Substitutions in a minibinder against a Mortierellaceae SWIM-type protein

The target is a SWIM-type domain-containing protein from Mortierellaceae, possibly just one domain of it.

Target sequence: MSQPHLPYTPRAVDALQALLNSVAEAGEFTDDYIMVLTTLCGQFGDLENTVVMGALRLLDMSDSVEKITAERSRRYLYKVRDIEMENMFYVCRPSQRYCSCGKFLQVLSSDAIVCEHVLAAQLTGALGALKESVVSDKDFLEHS

Starting minibinder: PSPGIIRLFKAMKKYIKNDETFKALKRMVDNTKTVEEAKRVLYENRDELIDLLLLRLENMKKQQ

Predicted starting complex, target first:
Amino acid sequence: MSQPHLPYTPRAVDALQALLNSVAEAGEFTDDYIMVLTTLCGQFGDLENTVVMGALRLLDMSDSVEKITAERSRRYLYKVRDIEMENMFYVCRPSQRYCSCGKFLQVLSSDAIVCEHVLAAQLTGALGALKESVVSDKDFLEHS
Amino acid sequence: PSPGIIRLFKAMKKYIKNDETFKALKRMVDNTKTVEEAKRVLYENRDELIDLLLLRLENMKKQQ
């Protein structure tokens, strides 16, 4: 008997994007937005709010999210710091719903809508608070 | 605890009795016995929850 996967719904991804657009327009991530986000993540089974808590802890850190863009190809990614390990970071590509943390397998199988690292990168971007760097295409590969 | 975690607890305390979207989520899972049952119930009702969330977002934009 196959294990049922809860397929992600395009509507949930669209709702997350609508939330992020609204945060960007408001210019602030208010408690109302936190509760909408908590409910959306809870819909995917995060009943302990671990994703939202992780993202909020990252938002409290200075320079926790950096956007790195390759000069010529214009490809980009985000580097997101680990909460606890000072020299540990994760590579995130939100358009591919990818993060180098182990939780991206849960996102691909629709057991989660987003991990805390991708979420923090998206929120930091929506708030206009990204640290941004442009690097050579050669150096970009080393960040990948 | 970090400022963001304090905000989450305050938001949950504020909305635990008053937010129709949060109350709907909680009502659906309160009667379940396992995480797997909770996930299934939430998936089965996903369109209703998303409809509520989108309406909530639209109303928040009108209040700004």
């Amino acid at each position: 008997m196959s294990q049922p996967h809860l397929p992600y719904t395009p509507r949930a991804v669209d709702a997350l994007q609508a939330l992020l657009n609204s945060v960007a327009e408001a210019g602030e991530f208010t408690d109302d937005y936190i509760m909408v986000l908590t409910t959306l993540c809870g819909q995917f089974g995060d009943l302990e709010n671990t994703v939202v808590m992780g993202a909020l802890r990252l938002l409290d850190m200075s320079d926790s999210v950096e956007k790195i863009t390759a000069e010529r190809s214009r490809r980009y990614l985000y580097k997101v710091r680990d909460i606890e390990m000072e020299n540990m970071f994760y590579v995130c590509r939100p358009s591919q719903r990818y993060c180098s943390c182990g939780k991206f397998l849960q996102v691909l199988s629709s057991d989660a809508i987003v991990c805390e690292h991708v979420l923090a990168a998206q929120l930091t971007g929506a708030l206009g608070a990204l640290k941004e760097s442009v690097v050579s295409d050669k150096d970009f590969l080393e960040h990948s | 605890p970090s400022p963001g975690i304090i905000r989450l607890f305050k938001a949950m305390k504020k909305y635990i009795k008053n937010d129709e979207t949060f109350k709907a989520l909680k009502r659906m899972v309160d009667n379940t016995k396992t995480v797997e049952e909770a996930k299934r119930v939430l998936y089965e009702n996903r369109d209703e929850l998303i409809d509520l969330l989108l309406l909530r977002l639209e109303n928040m934009k009108k209040q700004q």

All structures and binding effects described here are computed predictions, not laboratory measurements.

1. L49V is predicted to bind better than the starting design. In the binder's third helix, valine rests against the target's Gln43 just as leucine did, so the local contact does not explain the gain. Elsewhere, binder Leu8 picks up target Thr38 and Leu56, while binder Leu25, Val29 and Lys39 lose contacts. The smaller side chain may let the helices settle differently. This design becomes the current lead.

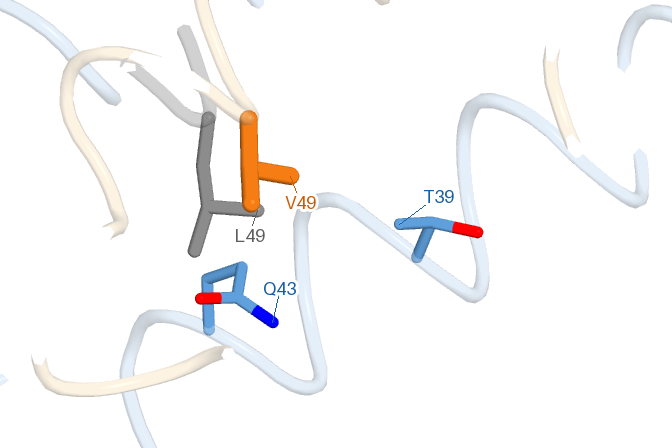
L49V near Thr39 and Gln43, with the old side chain in gray, the new one in orange and target residues in blue. Dashes in these pictures mark polar contacts in a single prediction; the description keeps to bonds found in a majority of the models.

2. With I5V added, the design is predicted to bind better. Both side chains pack from the first helix against the target's Met53 and Arg57, suggesting that valine is large enough for this spot. Binder Asp19 also no longer sits close to the like-charged target Asp32, which may help. Val5 joins Val49 in the current lead.

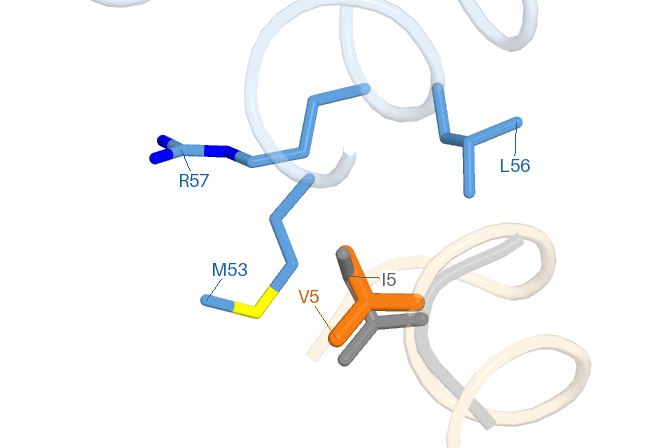
I5V beside target Met53, Leu56 and Arg57.

3. R46N is predicted to bind much worse. In the third helix, arginine lay against the target's Phe44 and formed a salt bridge with its Asp111. The shorter, neutral asparagine instead touches target Pro7 and hydrogen-bonds to Thr9. Contacts also shift along the binder's first helix, so the loss cannot be pinned on the salt bridge alone.

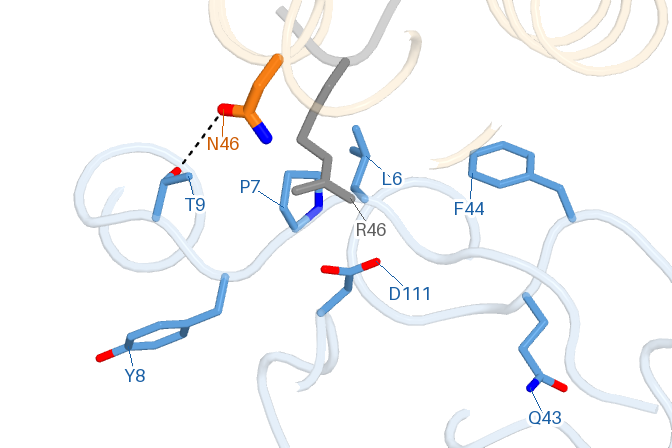
R46N with target Pro7, Thr9, Phe44 and Asp111.

4. Together, Y15N and L57F are predicted to bind much worse. Binder Tyr15 packed against the target's Asp31, Asp32 and Met35 and hydrogen-bonded to Asp32, while binder Leu57 sat among target Ala18, Leu19, Tyr33 and Val36. The new complex is too uncertain for its contacts to be read. Losing the tyrosine ring, crowding the leucine's site, or both could be responsible.

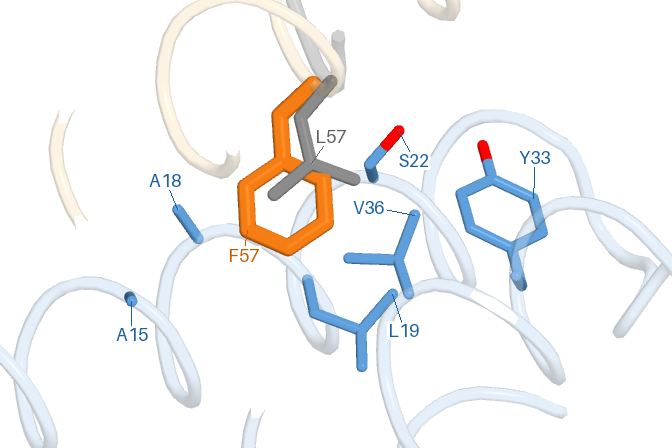
L57F among target Ala18, Leu19, Tyr33 and Val36.

5. D47E leaves predicted binding about the same. Glutamate keeps the salt bridge from the third helix to the target's Arg11, although a backbone hydrogen bond to that residue drops out. Either acid seems able to pair with the long, flexible arginine. The current lead keeps Asp47.

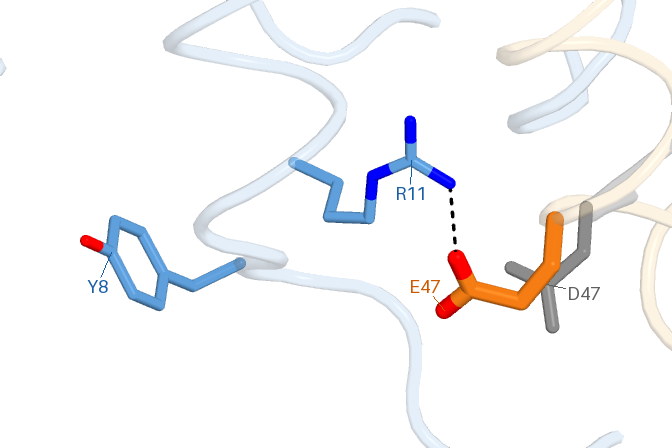
D47E near target Tyr8 and Arg11.

6. The design carrying L8Q and F9L is predicted to bind much worse. Binder Leu8 touched the target's Thr38 and Leu56; glutamine contacts Ile34, Val52 and Leu56 and hydrogen-bonds to Thr38. Position 9 stays against target Met53. A polar amide in such greasy surroundings is a plausible cost, though this design alone cannot separate the substitutions.

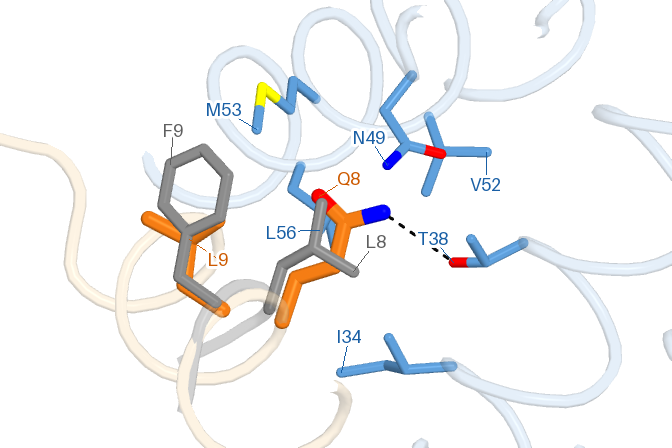
L8Q and F9L with target Ile34, Thr38, Val52, Met53 and Leu56.

7. L25M is predicted to bind worse. Leucine in the second helix only grazed the target's Thr39, and methionine packs against it more fully. However, binder Ala11 and Met12 lose target Met35, and binder Tyr15 loses its hydrogen bond to the backbone of target Asp32. Those losses may outweigh the new contacts here and at binder Leu8 and Arg56.

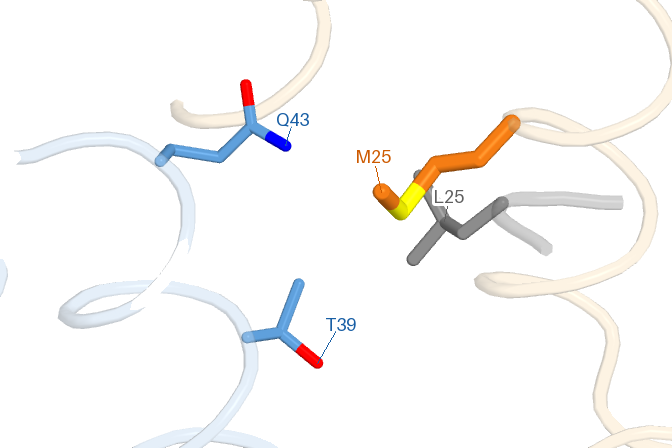
L25M near target Thr39 and Gln43.

8. For R46L, the design is predicted to bind much worse. Leucine gives up arginine's contacts with the target's Phe44 and Asp111 and leans on its Tyr8 instead. Nearby, binder Leu42 and Val49 lose their hold on target Gln43, and binder Ile50 leaves Phe44. The disturbance to this stretch of the third helix may matter more than any single contact.

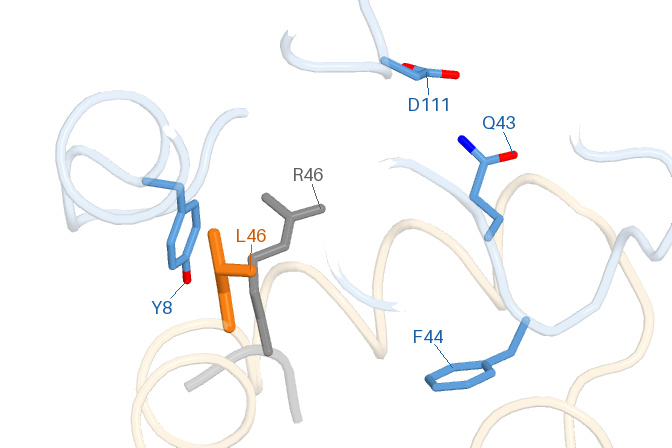
R46L with target Tyr8, Gln43, Phe44 and Asp111.

9. F9L alone is predicted to bind about as well as the current lead, which keeps Phe9. Leucine makes only a glancing contact with the target's Met53, where phenylalanine packed properly, so the ring appears dispensable. This points to L8Q as the likely main cause of the loss in design 6.

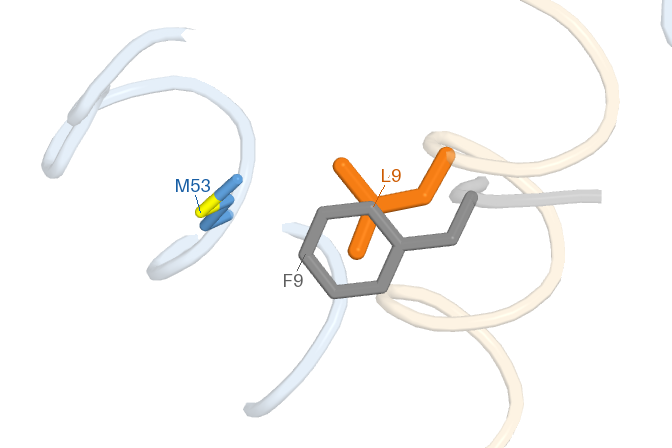
F9L beside target Met53.

10. V5L is predicted to bind much worse. Leucine touches the same target residues as valine, Met53 and Arg57, so these contacts do not explain the drop, although binder Tyr15 loses its hydrogen bond to the backbone of target Asp32. Since isoleucine and valine both branch at the beta carbon and leucine does not, shape may matter more here than hydrophobicity.

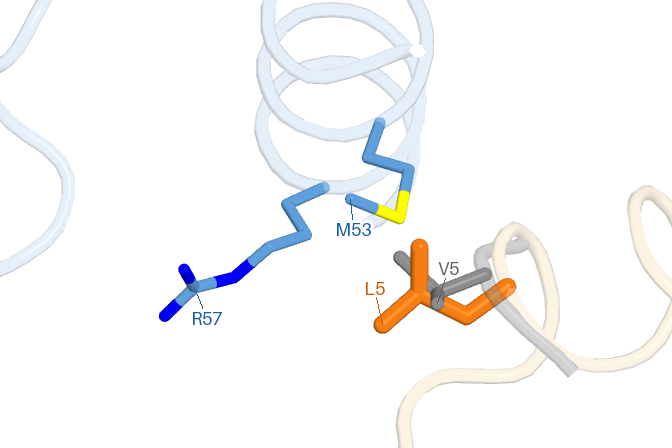
V5L against target Met53 and Arg57.

11. Combining I50D with L54M gives a design predicted to bind much worse. Binder Ile50 packed against the target's Arg11 and Phe44; aspartate still touches Arg11 and hydrogen-bonds to Gln43, but loses Phe44. Methionine at 54 keeps target Ala15 and adds Ala18. Placing a charge at a nonpolar packing position is the likelier problem, but neither substitution is tested alone.

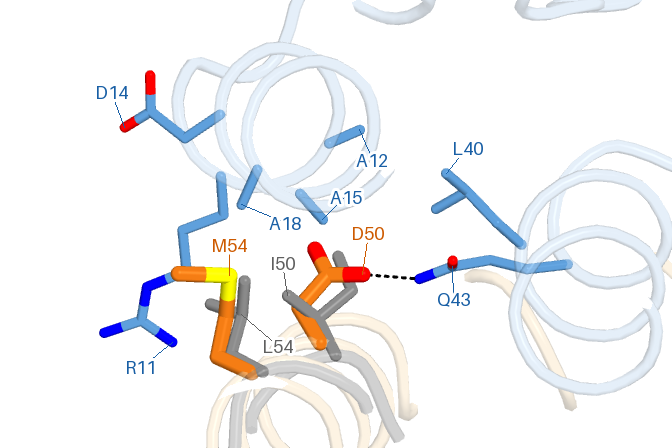
I50D and L54M with target Arg11, Ala15, Ala18 and Gln43.

12. K61R makes no real difference to predicted binding. Near the end of the third helix, lysine just brushed the target's Ser22 and Glu25, while arginine settles against Ser22. This peripheral position seems to accept either long, positive side chain, and Lys61 stays.

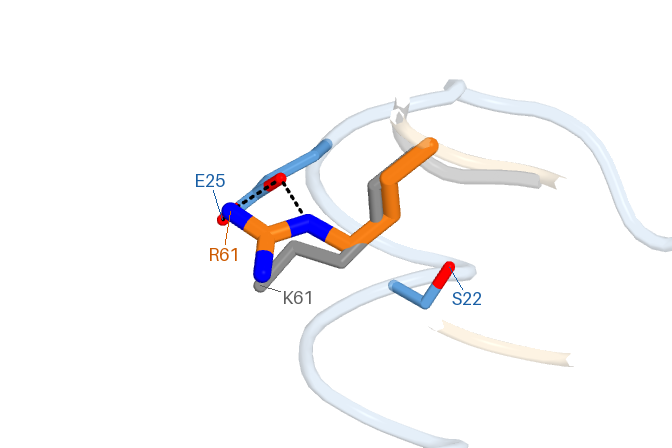
K61R near target Ser22 and Glu25.

13. L57I is predicted to bind about the same. Isoleucine retains the target's Ala18, Leu19 and Val36 and loses Tyr33. An aliphatic side chain of equal size apparently covers this hydrophobic patch well enough. The current lead retains Leu57.

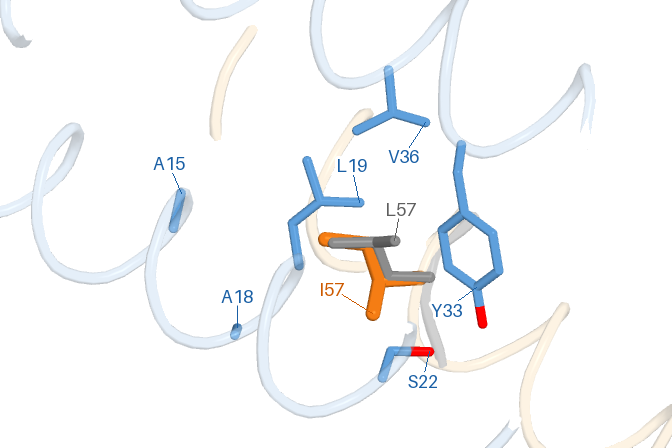
L57I among target Ala18, Leu19, Tyr33 and Val36.

14. R7A paired with Y15N is predicted to bind much worse. Binder Arg7 formed a salt bridge with the target's Asp31, hydrogen-bonded to the Phe29 backbone and packed on Ile34; alanine scarcely reaches Asp31 and Ile34. Asparagine at 15 keeps only target Met35, losing tyrosine's contacts with Asp31 and Asp32. Both substitutions loosen the grip on this acidic patch, and their shares of the loss are unknown.

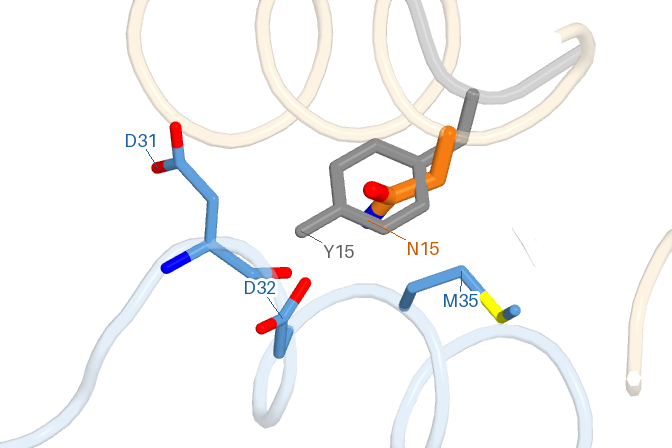
Y15N with target Asp31, Asp32 and Met35.

15. With K39Q and R46K, predicted binding is essentially unchanged, and neither is kept. Binder Lys39 touched the target's Leu47, and binder Arg46 engaged its Phe44 and Asp111, yet neither replacement makes a lasting contact. The salt bridge to Asp111 therefore looks dispensable, at least in this combination.

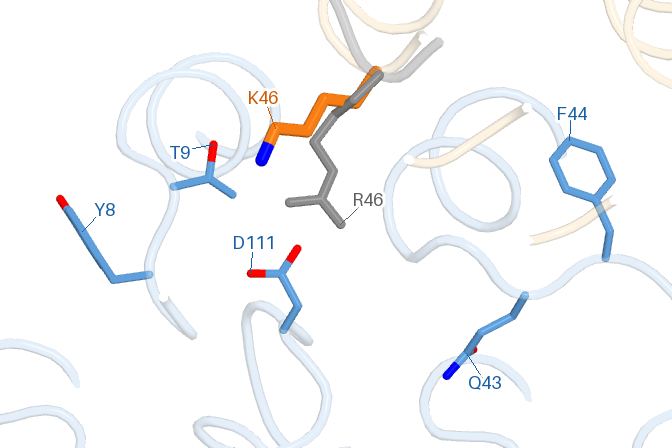
R46K near target Tyr8, Phe44 and Asp111.

16. M12R together with R46N is predicted to bind better, and both enter the current lead. Arginine at 12 packs against the target's Met35 as methionine did, while Asn46 trades target Phe44 and Asp111 for Tyr8. Binder Leu8 gains target Ile34 and Val52, and binder Ile50 moves from Phe44 to Ala12. The only difference from design 3 is M12R, so it reverses the predicted loss seen with Asn46, though it is never tested with Arg46. Its positive charge may suit the nearby acidic patch, but no new salt bridge from it supports that idea.

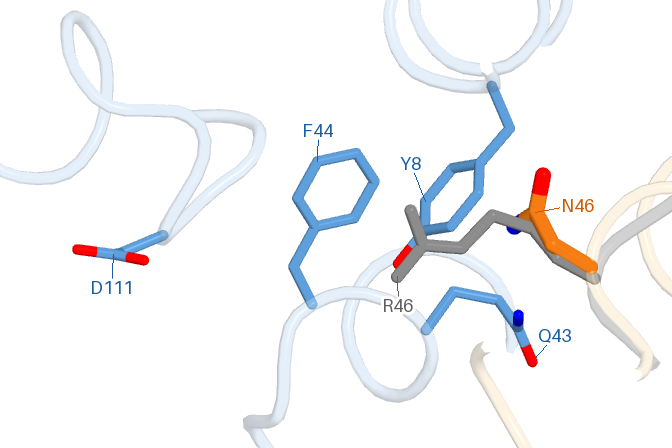
R46N with target Tyr8, Gln43, Phe44 and Asp111.

Design 16 is the best overall, carrying I5V, M12R, R46N and L49V. It is predicted to bind much better than the starting design, with a confidently modelled interface.

Final sequence: PSPGVIRLFKARKKYIKNDETFKALKRMVDNTKTVEEAKRVLYENNDEVIDLLLLRLENMKKQQ

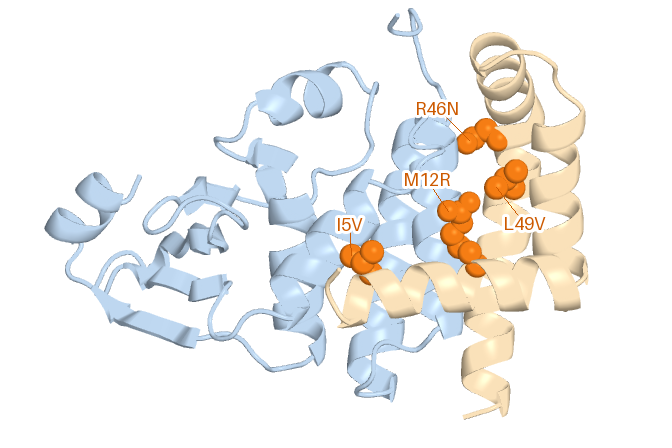
The final complex, with the target in pale blue, the binder in pale orange and side chains that differ from the start as orange spheres.

The predictions favor a binder that grips this target mainly through its first and third helices. On the first, they favor valine at 5 against target Met53 and Arg57, and a nonpolar leucine at 8 among target Ile34, Val52 and Leu56. Binder Arg7 and Tyr15 appear worth keeping for the target's acidic Asp31 and Asp32, while position 9 takes phenylalanine or leucine.

On the third helix, they favor valine at 49 beside target Gln43, acidic side chains at 47 and 51 facing target Arg11, and aliphatic ones at 50, 53, 54 and 57 along the surface that includes target Ala12, Ala15, Leu19 and Val36. Position 46 depends on its context: arginine serves, as does lysine alongside Gln39, while asparagine is favored only with Arg12.

The single substitutions to avoid are leucine at 5 or 46, methionine at 25, and asparagine at 46 without Arg12. Glutamine at 8 is probably unfavorable too. Alanine at 7, asparagine at 15, aspartate at 50, methionine at 54 and phenylalanine at 57 appear only in pairs predicted to bind much worse, so the evidence against each is less direct.